User: A tyrosine on one helix of this target, a BolA family transcriptional regulator from a eukaryote, sits among greasy side chains of an 80-residue minibinder. The two sequences are:
Target: MAQSFTGPQSEAISRKLGDALQPSRLQVVNESHLHAGHMGNPDGAADAETHFRVEVISEAFQGKPMVARHRMVYGLLQHELNSGVHALALKTKTPSEAGQ
Starting binder: SNNEIEMELEIGRDPKIGRIFIRWLVYDENGNIIPAGKPYYMPTGSFDLSKKEWKIFKKYFKKAEKEGKKALKKVKKARQ

Here is the predicted structure of the unmutated complex.
Amino acid sequence: MAQSFTGPQSEAISRKLGDALQPSRLQVVNESHLHAGHMGNPDGAADAETHFRVEVISEAFQGKPMVARHRMVYGLLQHELNSGVHALALKTKTPSEAGQ
Amino acid sequence: SNNEIEMELEIGRDPKIGRIFIRWLVYDENGNIIPAGKPYYMPTGSFDLSKKEWKIFKKYFKKAEKEGKKALKKVKKARQ
């Protein structure tokens, strides 16, 4: 049973990463409910969009160490990180690394 | 797929402190966070990192990654 809310931040993250990285796989999951009463989501609102888990599989990561891949993603999502998204948990792979 | 126990790095901006943090998380088969690492705090809250800040970011990122991989191994072993 899905317990996550999908709203405007989820949509923006998916669009921006899709457009910029042309991923073979992109999964954007709102995990704010896992952080209710914690850092960045003190009220536990059902429609909170503060914490996301993101899996991105893209050839754009080829030749880049993991920390550089993460920097690419944070750079793409600066607006969201400055306007209500408090944290991202990222998985960044090439298709080859993901067994594709 | 989230059918496995996995480790991820979480990076964010702590709203109380106003600084970027880096920590590891371990997720169970159901997607619940089952331990989380102690955060490393950057000297800035801005994701537009200077050259010096990028060096600090890389240091903390690598530390969190190493600690998270150790934590993941412990969780997987305990669940065998």
How does the starting design hold on?

Advisor: That tyrosine is the target's Tyr74, and the binder's Ile11, Phe47 and Phe57 pack around it. The binder's first strand runs along a target strand, with Leu9, Ile11 and Arg13 sharing backbone hydrogen bonds with the target's Leu90, Leu88 and His86. Binder Glu6 and Glu8 form salt bridges with the target's Arg53 and Lys91. On the binder's helix, Trp54, Phe57 and Phe61 cover the target's Val67 and its neighbors. All of this, structures and binding changes alike, is what a computational model predicts; none of it has been observed in an experiment.

User: The starting design is the baseline, then. Round one is Pro15His + Lys58Tyr. Binder Pro15 packs on the target's Gly40 and His86, and Lys58 on its Val67. Is the pair predicted to be affinity-enhancing, affinity-reducing or neutral?

Advisor: Affinity-reducing, by prediction, so the baseline stays. His15 only grazes the target's His86, while Tyr58 still rests on Val67 and binder Phe57 loses its own contact there. Swapping a compact, greasy proline for a polar ring may weaken the loop's packing, though the pair doesn't separate the two mutations.

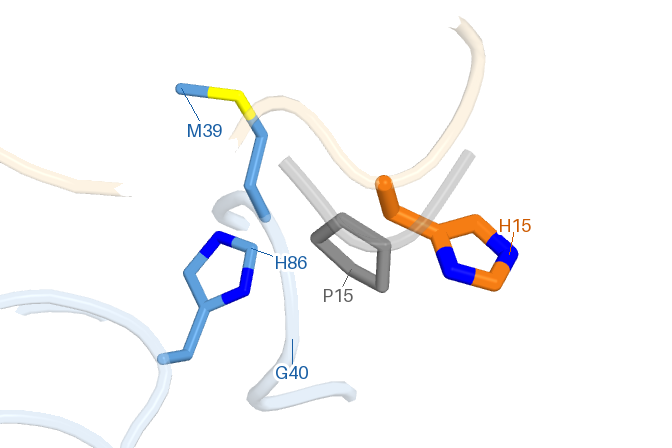
Pro15His in close-up, with the old side chain gray, the new one orange, and the target's Met39, Gly40 and His86 blue. These views use one predicted model apiece and draw its polar contacts as dashes; the discussion ignores those that don't recur across predictions.

User: Next, Ile11Val + Leu25Phe + Tyr27Phe. Ile11 packs on the target's Tyr74 and pairs by backbone with Leu88. Leu25 lightly touches Ala89. Tyr27 hydrogen-bonds to Glu31 and packs on Glu31 and Arg53. Which way does predicted affinity move?

Advisor: Nowhere; it is predicted to stay about level, and the baseline is kept. Val11 keeps both of Ile11's contacts, as a slightly smaller side chain of the same kind might. Phe25 and Phe27 have no steady contact with the target. Why losing Tyr27's contacts costs so little here, the model's contacts don't explain.

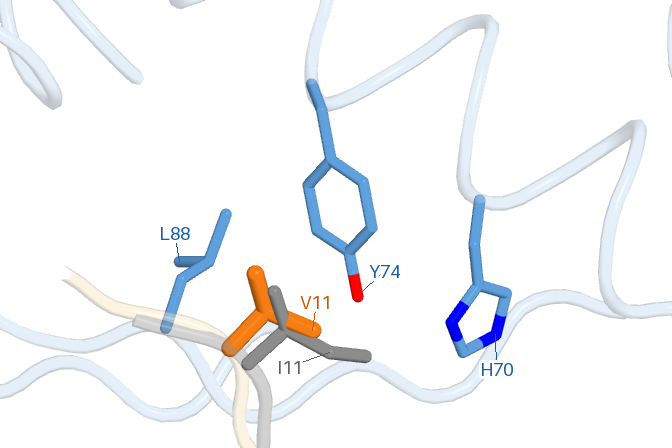
Ile11Val in close-up, beside the target's His70, Tyr74 and Leu88.

User: Would Gly12Val + Glu65Leu be worth synthesizing for tighter binding? Gly12 brushes the target's His86 and Ala87, and Glu65 packs on Met66.

Advisor: No, it is expected to bind much worse, and the baseline stands. The model finds no arrangement of this variant on the target that it trusts, so there are no new contacts to read. Valine puts bulk where glycine has no side chain, which may be the trouble, but Glu65Leu could share the blame.

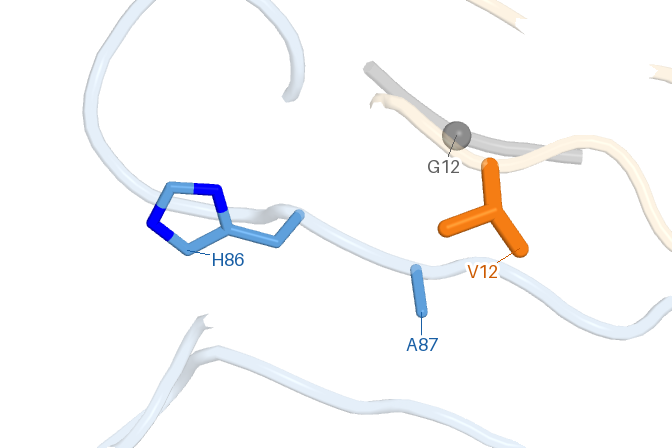
Gly12Val in close-up, with the target's His86 and Ala87.

User: Position 12 again, in Ser1Trp + Gly12Gln + Gly31Tyr. Ser1 has no steady contact, Gly12 is as before, and Gly31 lightly touches the target's Glu31 and Leu34. How would you classify this one?

Advisor: Affinity-reducing, by prediction, and the baseline is unchanged. The new side chains do find partners: Trp1 packs on the target's Arg53, and Gln12 packs on and hydrogen-bonds to His86. Tyr31 merely brushes Leu34. Meanwhile binder Glu6 loses its salt bridge with Arg53, and Tyr27 its packing there. Perhaps the bulky tryptophan competes with them for the arginine.

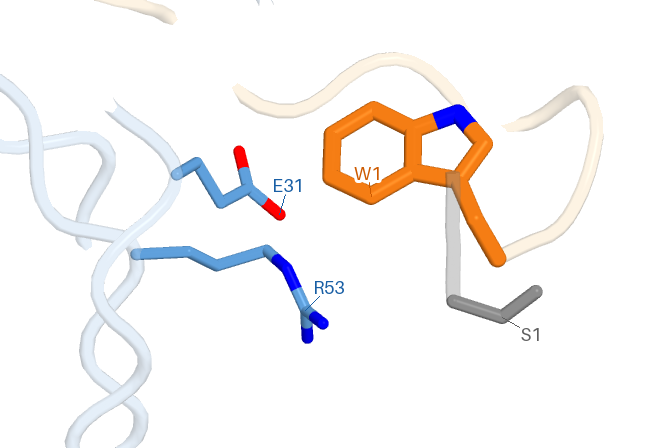
Ser1Trp in close-up, the old binder laid onto the new pose, with the target's Glu31 and Arg53.

User: Now a single mutation, Arg13Ser. Arg13 shares backbone hydrogen bonds with the target's His86. Which direction for predicted affinity?

Advisor: No real movement is predicted, so the baseline carries on. Ser13 keeps the same backbone pairing with His86. The arginine side chain had no listed contact of its own, which probably explains why it can be trimmed.

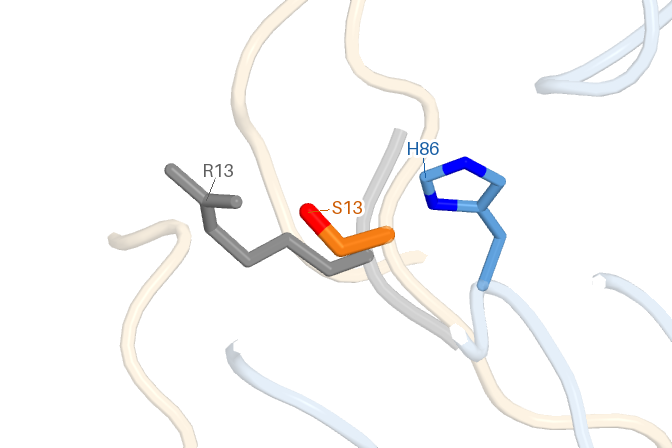
Arg13Ser in close-up, next to the target's His86.

User: Is Leu9Tyr + Arg23Ala worth making? Leu9 pairs by backbone with the target's Leu90, and Arg23 lightly touches His35.

Advisor: Probably not; it is predicted to bind worse, and the baseline remains. Tyr9 only skims the target's Leu88, Ala89 and Leu90, without the steady backbone pairing, and Ala23 touches nothing steadily. Binder Glu6 and Glu8 also lose their salt bridges with Arg53. A large aromatic ring may be too big for position 9, though Arg23Ala came along with it.

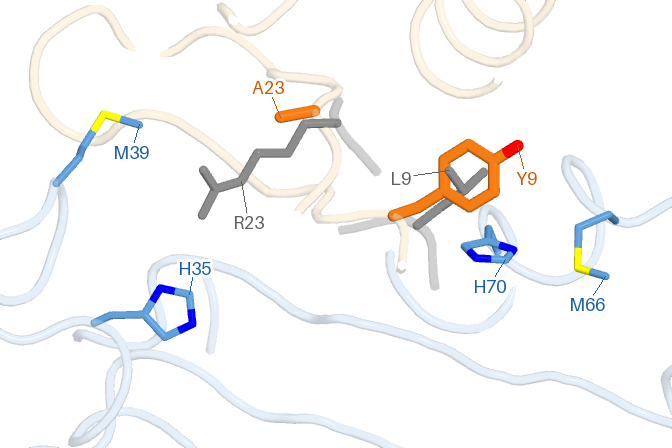
Leu9Tyr and Arg23Ala in close-up, with the target's His35, Met39, Met66 and His70.

User: Same position, gentler change: Leu9Ile alone, starting from that same backbone pairing with Leu90. Enhancing, reducing or neutral?

Advisor: Affinity-enhancing, by prediction, and Leu9Ile joins the baseline. The backbone pairing with Leu90 is kept, and the only listed change is that binder Phe21 loses its packing on the target's Met39. The contacts therefore don't show the gain. One plausible reason is that isoleucine, branched next to the backbone, suits a strand better than leucine does.

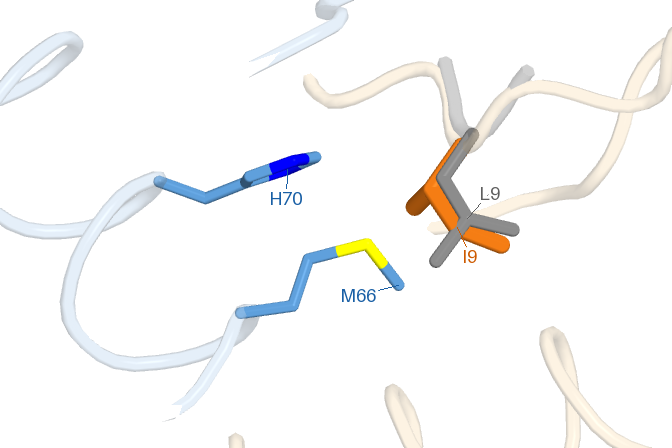
Leu9Ile in close-up, with the target's Met66 and His70.

User: With Ile9 in place, try Arg13Pro. Arg13 still pairs by backbone with the target's His86. Where does predicted affinity go?

Advisor: Sharply downward, according to the model, so the baseline holds. Pro13 packs on the target's Leu81 and His86, but the backbone pairing is gone. Proline has no backbone N–H to offer, which likely spoils the strand here.

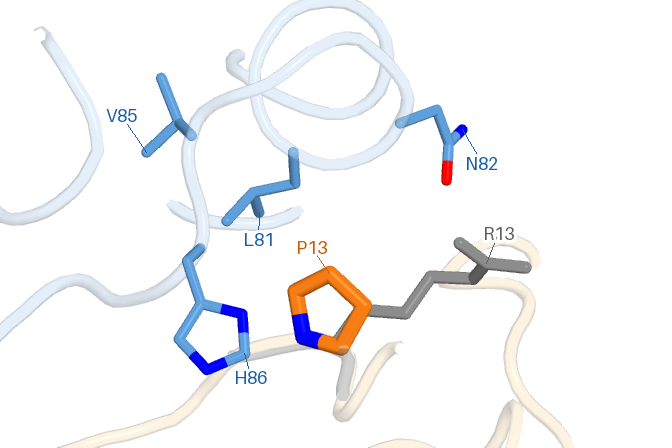
Arg13Pro in close-up, with the target's Leu81, Asn82, Val85 and His86.

User: What about Glu10Arg, if tighter binding is the goal? Glu10 packs on the target's Ala87 and Ala89.

Advisor: Not worth it; binding is predicted to be far weaker, and the baseline stays. Arg10 ends up close to the target's Arg53, and the whole pose shifts. Binder Glu6 loses its salt bridge with Arg53, Tyr27 its hydrogen bond to Glu31, and Trp54 its packing on Val67. Repulsion between two positive charges is the likely cause.

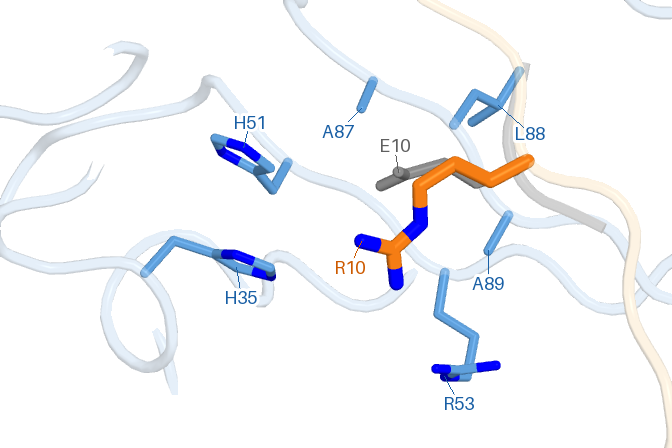
Glu10Arg in close-up, with the target's His35, His51, Arg53, Ala87, Leu88 and Ala89.

User: Next, Arg13Lys + Phe61Asp. Arg13 has its backbone pairing with His86, and Phe61 packs on the target's Met66, Val67 and His70. How does the pair classify?

Advisor: Strongly affinity-reducing, by prediction, and neither mutation is carried forward. Lys13 keeps the backbone pairing. Asp61 still packs on Val67 and hydrogen-bonds to His70, but no longer covers Met66. Giving up a large aromatic surface for a small charged group may be what hurts, although the two changes aren't tested apart.

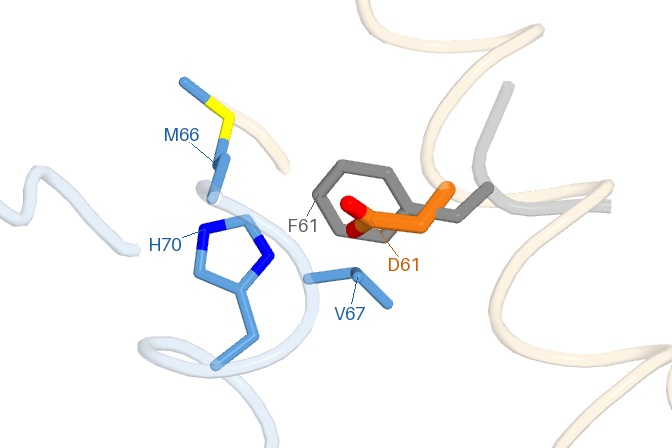
Phe61Asp in close-up, with the target's Met66, Val67 and His70.

User: Back to position 9 with Ile9Phe. Ile9 holds the backbone pairing with Leu90. Up or down?

Advisor: Down, and by a wide margin in the prediction; Ile9 stays in the baseline. Phe9 keeps the backbone pairing and even packs on the target's His70, while binder Trp54 loses its contact with Val67. The extra contact evidently doesn't pay in the model, perhaps because the ring is too bulky for this spot.

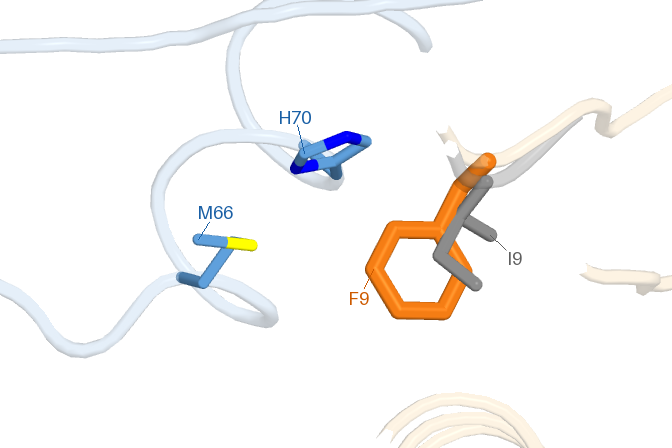
Ile9Phe in close-up, with the target's Met66 and His70.

User: Then go smaller: Ile9Ala + Asp48Asn. Asp48 just touches the target's Gln78. Worth synthesizing?

Advisor: No, much weaker binding is predicted, and the baseline is untouched. Ala9 retains the backbone pairing, and Asn48 touches Gln78 as lightly as before. Binder Asp14, Pro15 and Phe21 all gain packing on the target's Met39, without rescuing the prediction. Alanine probably leaves too little greasy surface at position 9, with the caveat that Asp48Asn was present too.

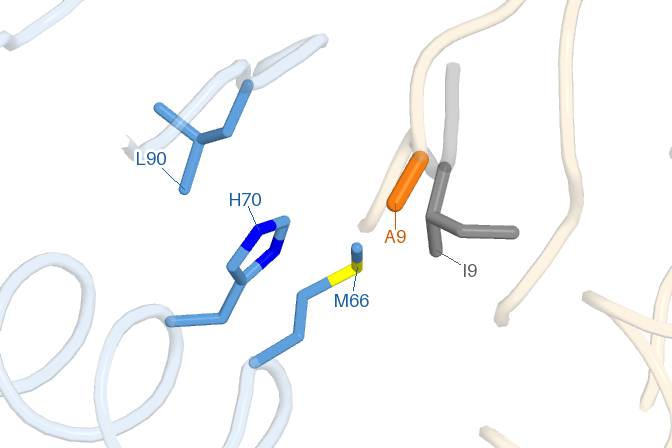
Ile9Ala in close-up, with the target's Met66, His70 and Leu90.

User: Glu8Leu + Arg13Lys removes a charge that looks useful: Glu8 packs on the target's Arg53 and Lys91 and has a salt bridge with Arg53. Arg13 has its usual backbone pairing. What is the call?

Advisor: Affinity-enhancing, by prediction, and both mutations enter the baseline. Leu8 packs on the target's Arg53, Ala89, Leu90 and Lys91, a wider spread than Glu8 had, and Lys13 keeps the pairing with His86. Greasy contact may repay the lost salt bridge, but the share owed to Lys13 is unknown.

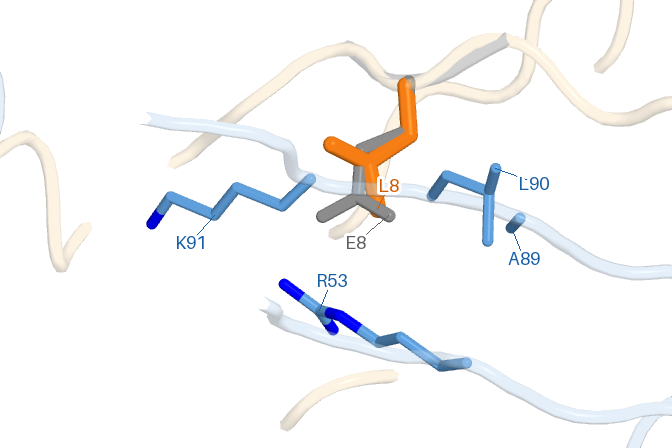
Glu8Leu in close-up, with the target's Arg53, Ala89, Leu90 and Lys91.

User: On that baseline, Glu10Gln + Pro39Ala + Phe61Asp. Glu10 packs on the target's Ala87 and Ala89, Pro39 touches nothing, and Phe61 covers Met66, Val67 and His70. Which way?

Advisor: Upward, the model predicts, and all three become part of the baseline. Gln10 keeps both alanine contacts, Ala39 still touches nothing, and Asp61 packs on Val67 and hydrogen-bonds to His70. Binder Lys13 also gains a hydrogen bond to the target's Asn82. A neutral glutamine may sit more easily against alanines than a charged glutamate, but the trio can't be untangled, and Phe61Asp was in a losing pair earlier.

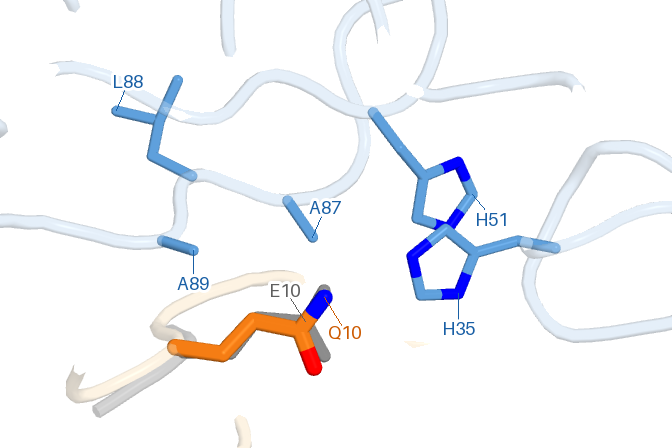
Glu10Gln in close-up, with the target's His35, His51, Ala87, Leu88 and Ala89.

User: Is Phe47Ser + Asp61Tyr worth making? Phe47 packs on the target's Tyr74, Gln78 and Leu81; Asp61 has the contacts you just gave.

Advisor: Probably not; predicted binding looks about the same, so the baseline stays. Ser47 keeps Tyr74 and Gln78 but drops Leu81. Tyr61 packs on Met66, Val67 and His70 and still hydrogen-bonds to His70. The larger aromatic at 61 may offset the smaller side chain at 47.

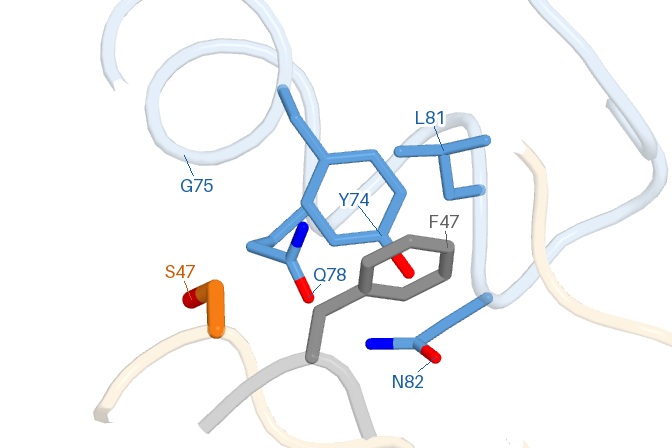
Phe47Ser in close-up, with the target's Tyr74, Gly75, Gln78, Leu81 and Asn82.

User: Now Gln10Leu + Tyr27Arg. Gln10 packs on Ala87 and Ala89. Tyr27 hydrogen-bonds to the target's Glu31 and packs on Glu31, Arg53 and Ala89. Your classification?

Advisor: Affinity-reducing by a large step, in the prediction, and the baseline is kept. Leu10 holds the same two alanines, but Arg27 lies close to the target's Arg53 and Lys91. Like charges meeting there are the likelier problem, though the mutations came as a pair.

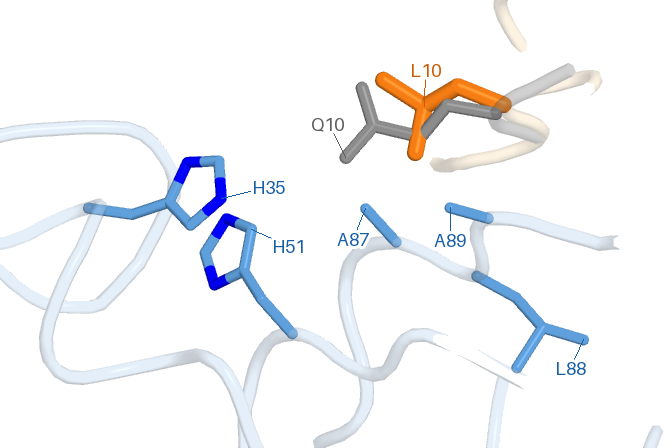
Gln10Leu in close-up, with the target's His35, His51, Ala87, Leu88 and Ala89.

User: And Lys13Val + Phe21Leu? Lys13 has its hydrogen bond to Asn82 plus the backbone pairing with His86, and Phe21 packs on the target's Met39. Which direction?

Advisor: Far downward, as modelled, and the baseline doesn't change. Val13 keeps the backbone pairing but not the bond to Asn82, and Leu21 has no steady contact. Losing a polar partner and an aromatic one together may explain the drop; which matters more is open.

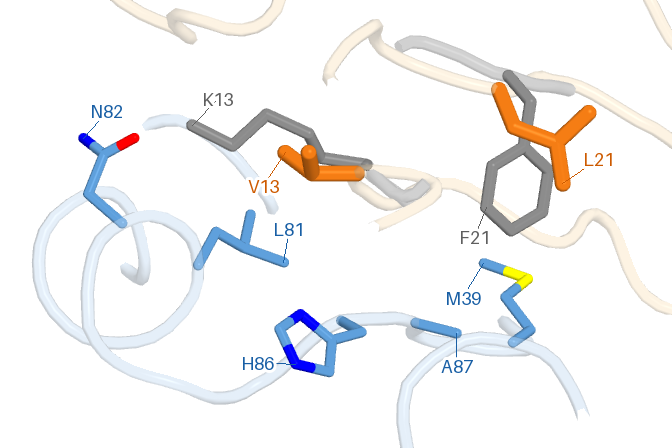
Lys13Val and Phe21Leu in close-up, with the target's Met39, Leu81, Asn82, His86 and Ala87.

User: Position 27 once more, in Ser1Lys + Tyr27Asp + Asp48Tyr. Ser1 is free, Tyr27 is as described, and Asp48 grazes Gln78. Should it be made?

Advisor: No, it is predicted to bind far worse, and the baseline stands. Asp27 forms a salt bridge with the target's Lys91, and Tyr48 packs on Gln78 and Asn82, while Lys1 touches nothing. Binder Lys13 loses its bond to Asn82. One charge pair may not replace tyrosine's broad packing, but three changes came at once.

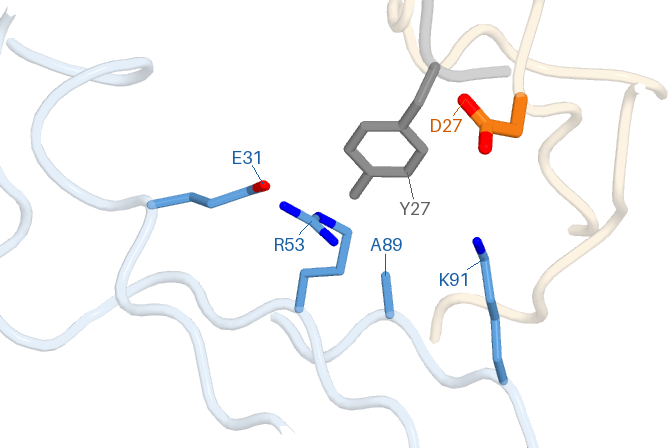
Tyr27Asp in close-up, with the target's Glu31, Arg53, Ala89 and Lys91.

User: Try Ile9Met, then. Ile9 now packs on the target's His70 as well as pairing with Leu90. Enhancing, reducing or neutral?

Advisor: Strongly affinity-reducing, by prediction, so Ile9 stays. Met9 keeps both contacts, yet nearby Ile11 loses His70, Lys13 loses Asn82 and Pro15 loses His86. Methionine is flexible and unbranched, which may suit the strand less well.

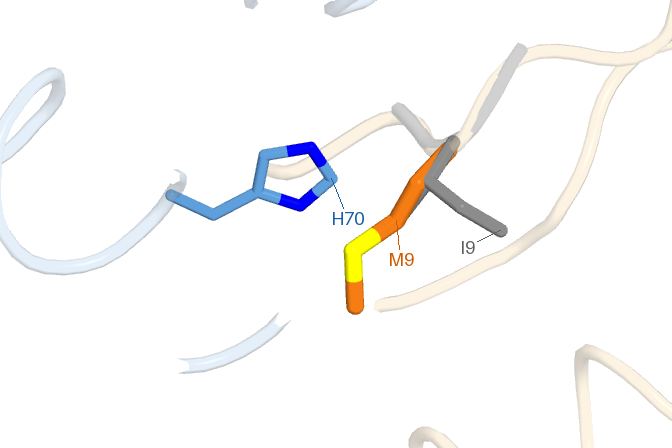
Ile9Met in close-up, with the target's His70.

User: Where does that leave the best design?

Advisor: The best is the baseline carrying Glu8Leu, Leu9Ile, Glu10Gln, Arg13Lys, Pro39Ala and Phe61Asp. It is predicted to bind far better than the starting design, with a confidently modelled interface.
Final binder: SNNEIEMLIQIGKDPKIGRIFIRWLVYDENGNIIPAGKAYYMPTGSFDLSKKEWKIFKKYDKKAEKEGKKALKKVKKARQ

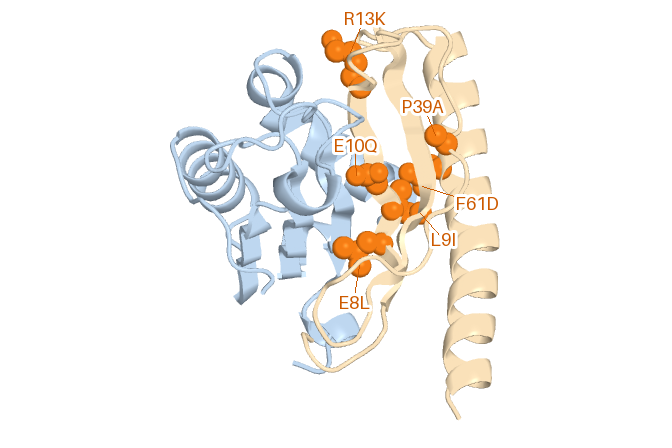
The whole final complex, target pale blue and binder pale orange, with the side chains that differ from the start shown as orange spheres.

User: So what does this target want from a binder?

Advisor: Above all, the predictions favor a well-formed first strand along the target's His86 to Lys91. Position 9 is the clearest case: isoleucine beats leucine and methionine, and phenylalanine fails, all as single changes; tyrosine and alanine also lost, but in pairs. Position 13 needs its backbone pairing with His86. Serine is tolerated and proline is not, while lysine appears in the best design without having been tested alone.

Beside the target's Arg53 and Lys91, avoid added positive charge: arginine at 10 fails by itself, and arginine at 27 fails in a pair. Leucine at 8 and glutamine at 10 look favorable, each within a winning combination. At 27, tyrosine's broad contact seems worth keeping, although phenylalanine passed as neutral within a trio. Glycine at 12 is the safer choice, since both sets of changes that replaced it lost.

On the helix side, greasy and aromatic residues such as Trp54 and Phe57 cover the target's Val67, Arg71 and Tyr74. Position 61 stays unsettled: aspartate sits in one losing pair and one winning trio, and tyrosine in a neutral pair. It deserves testing on its own.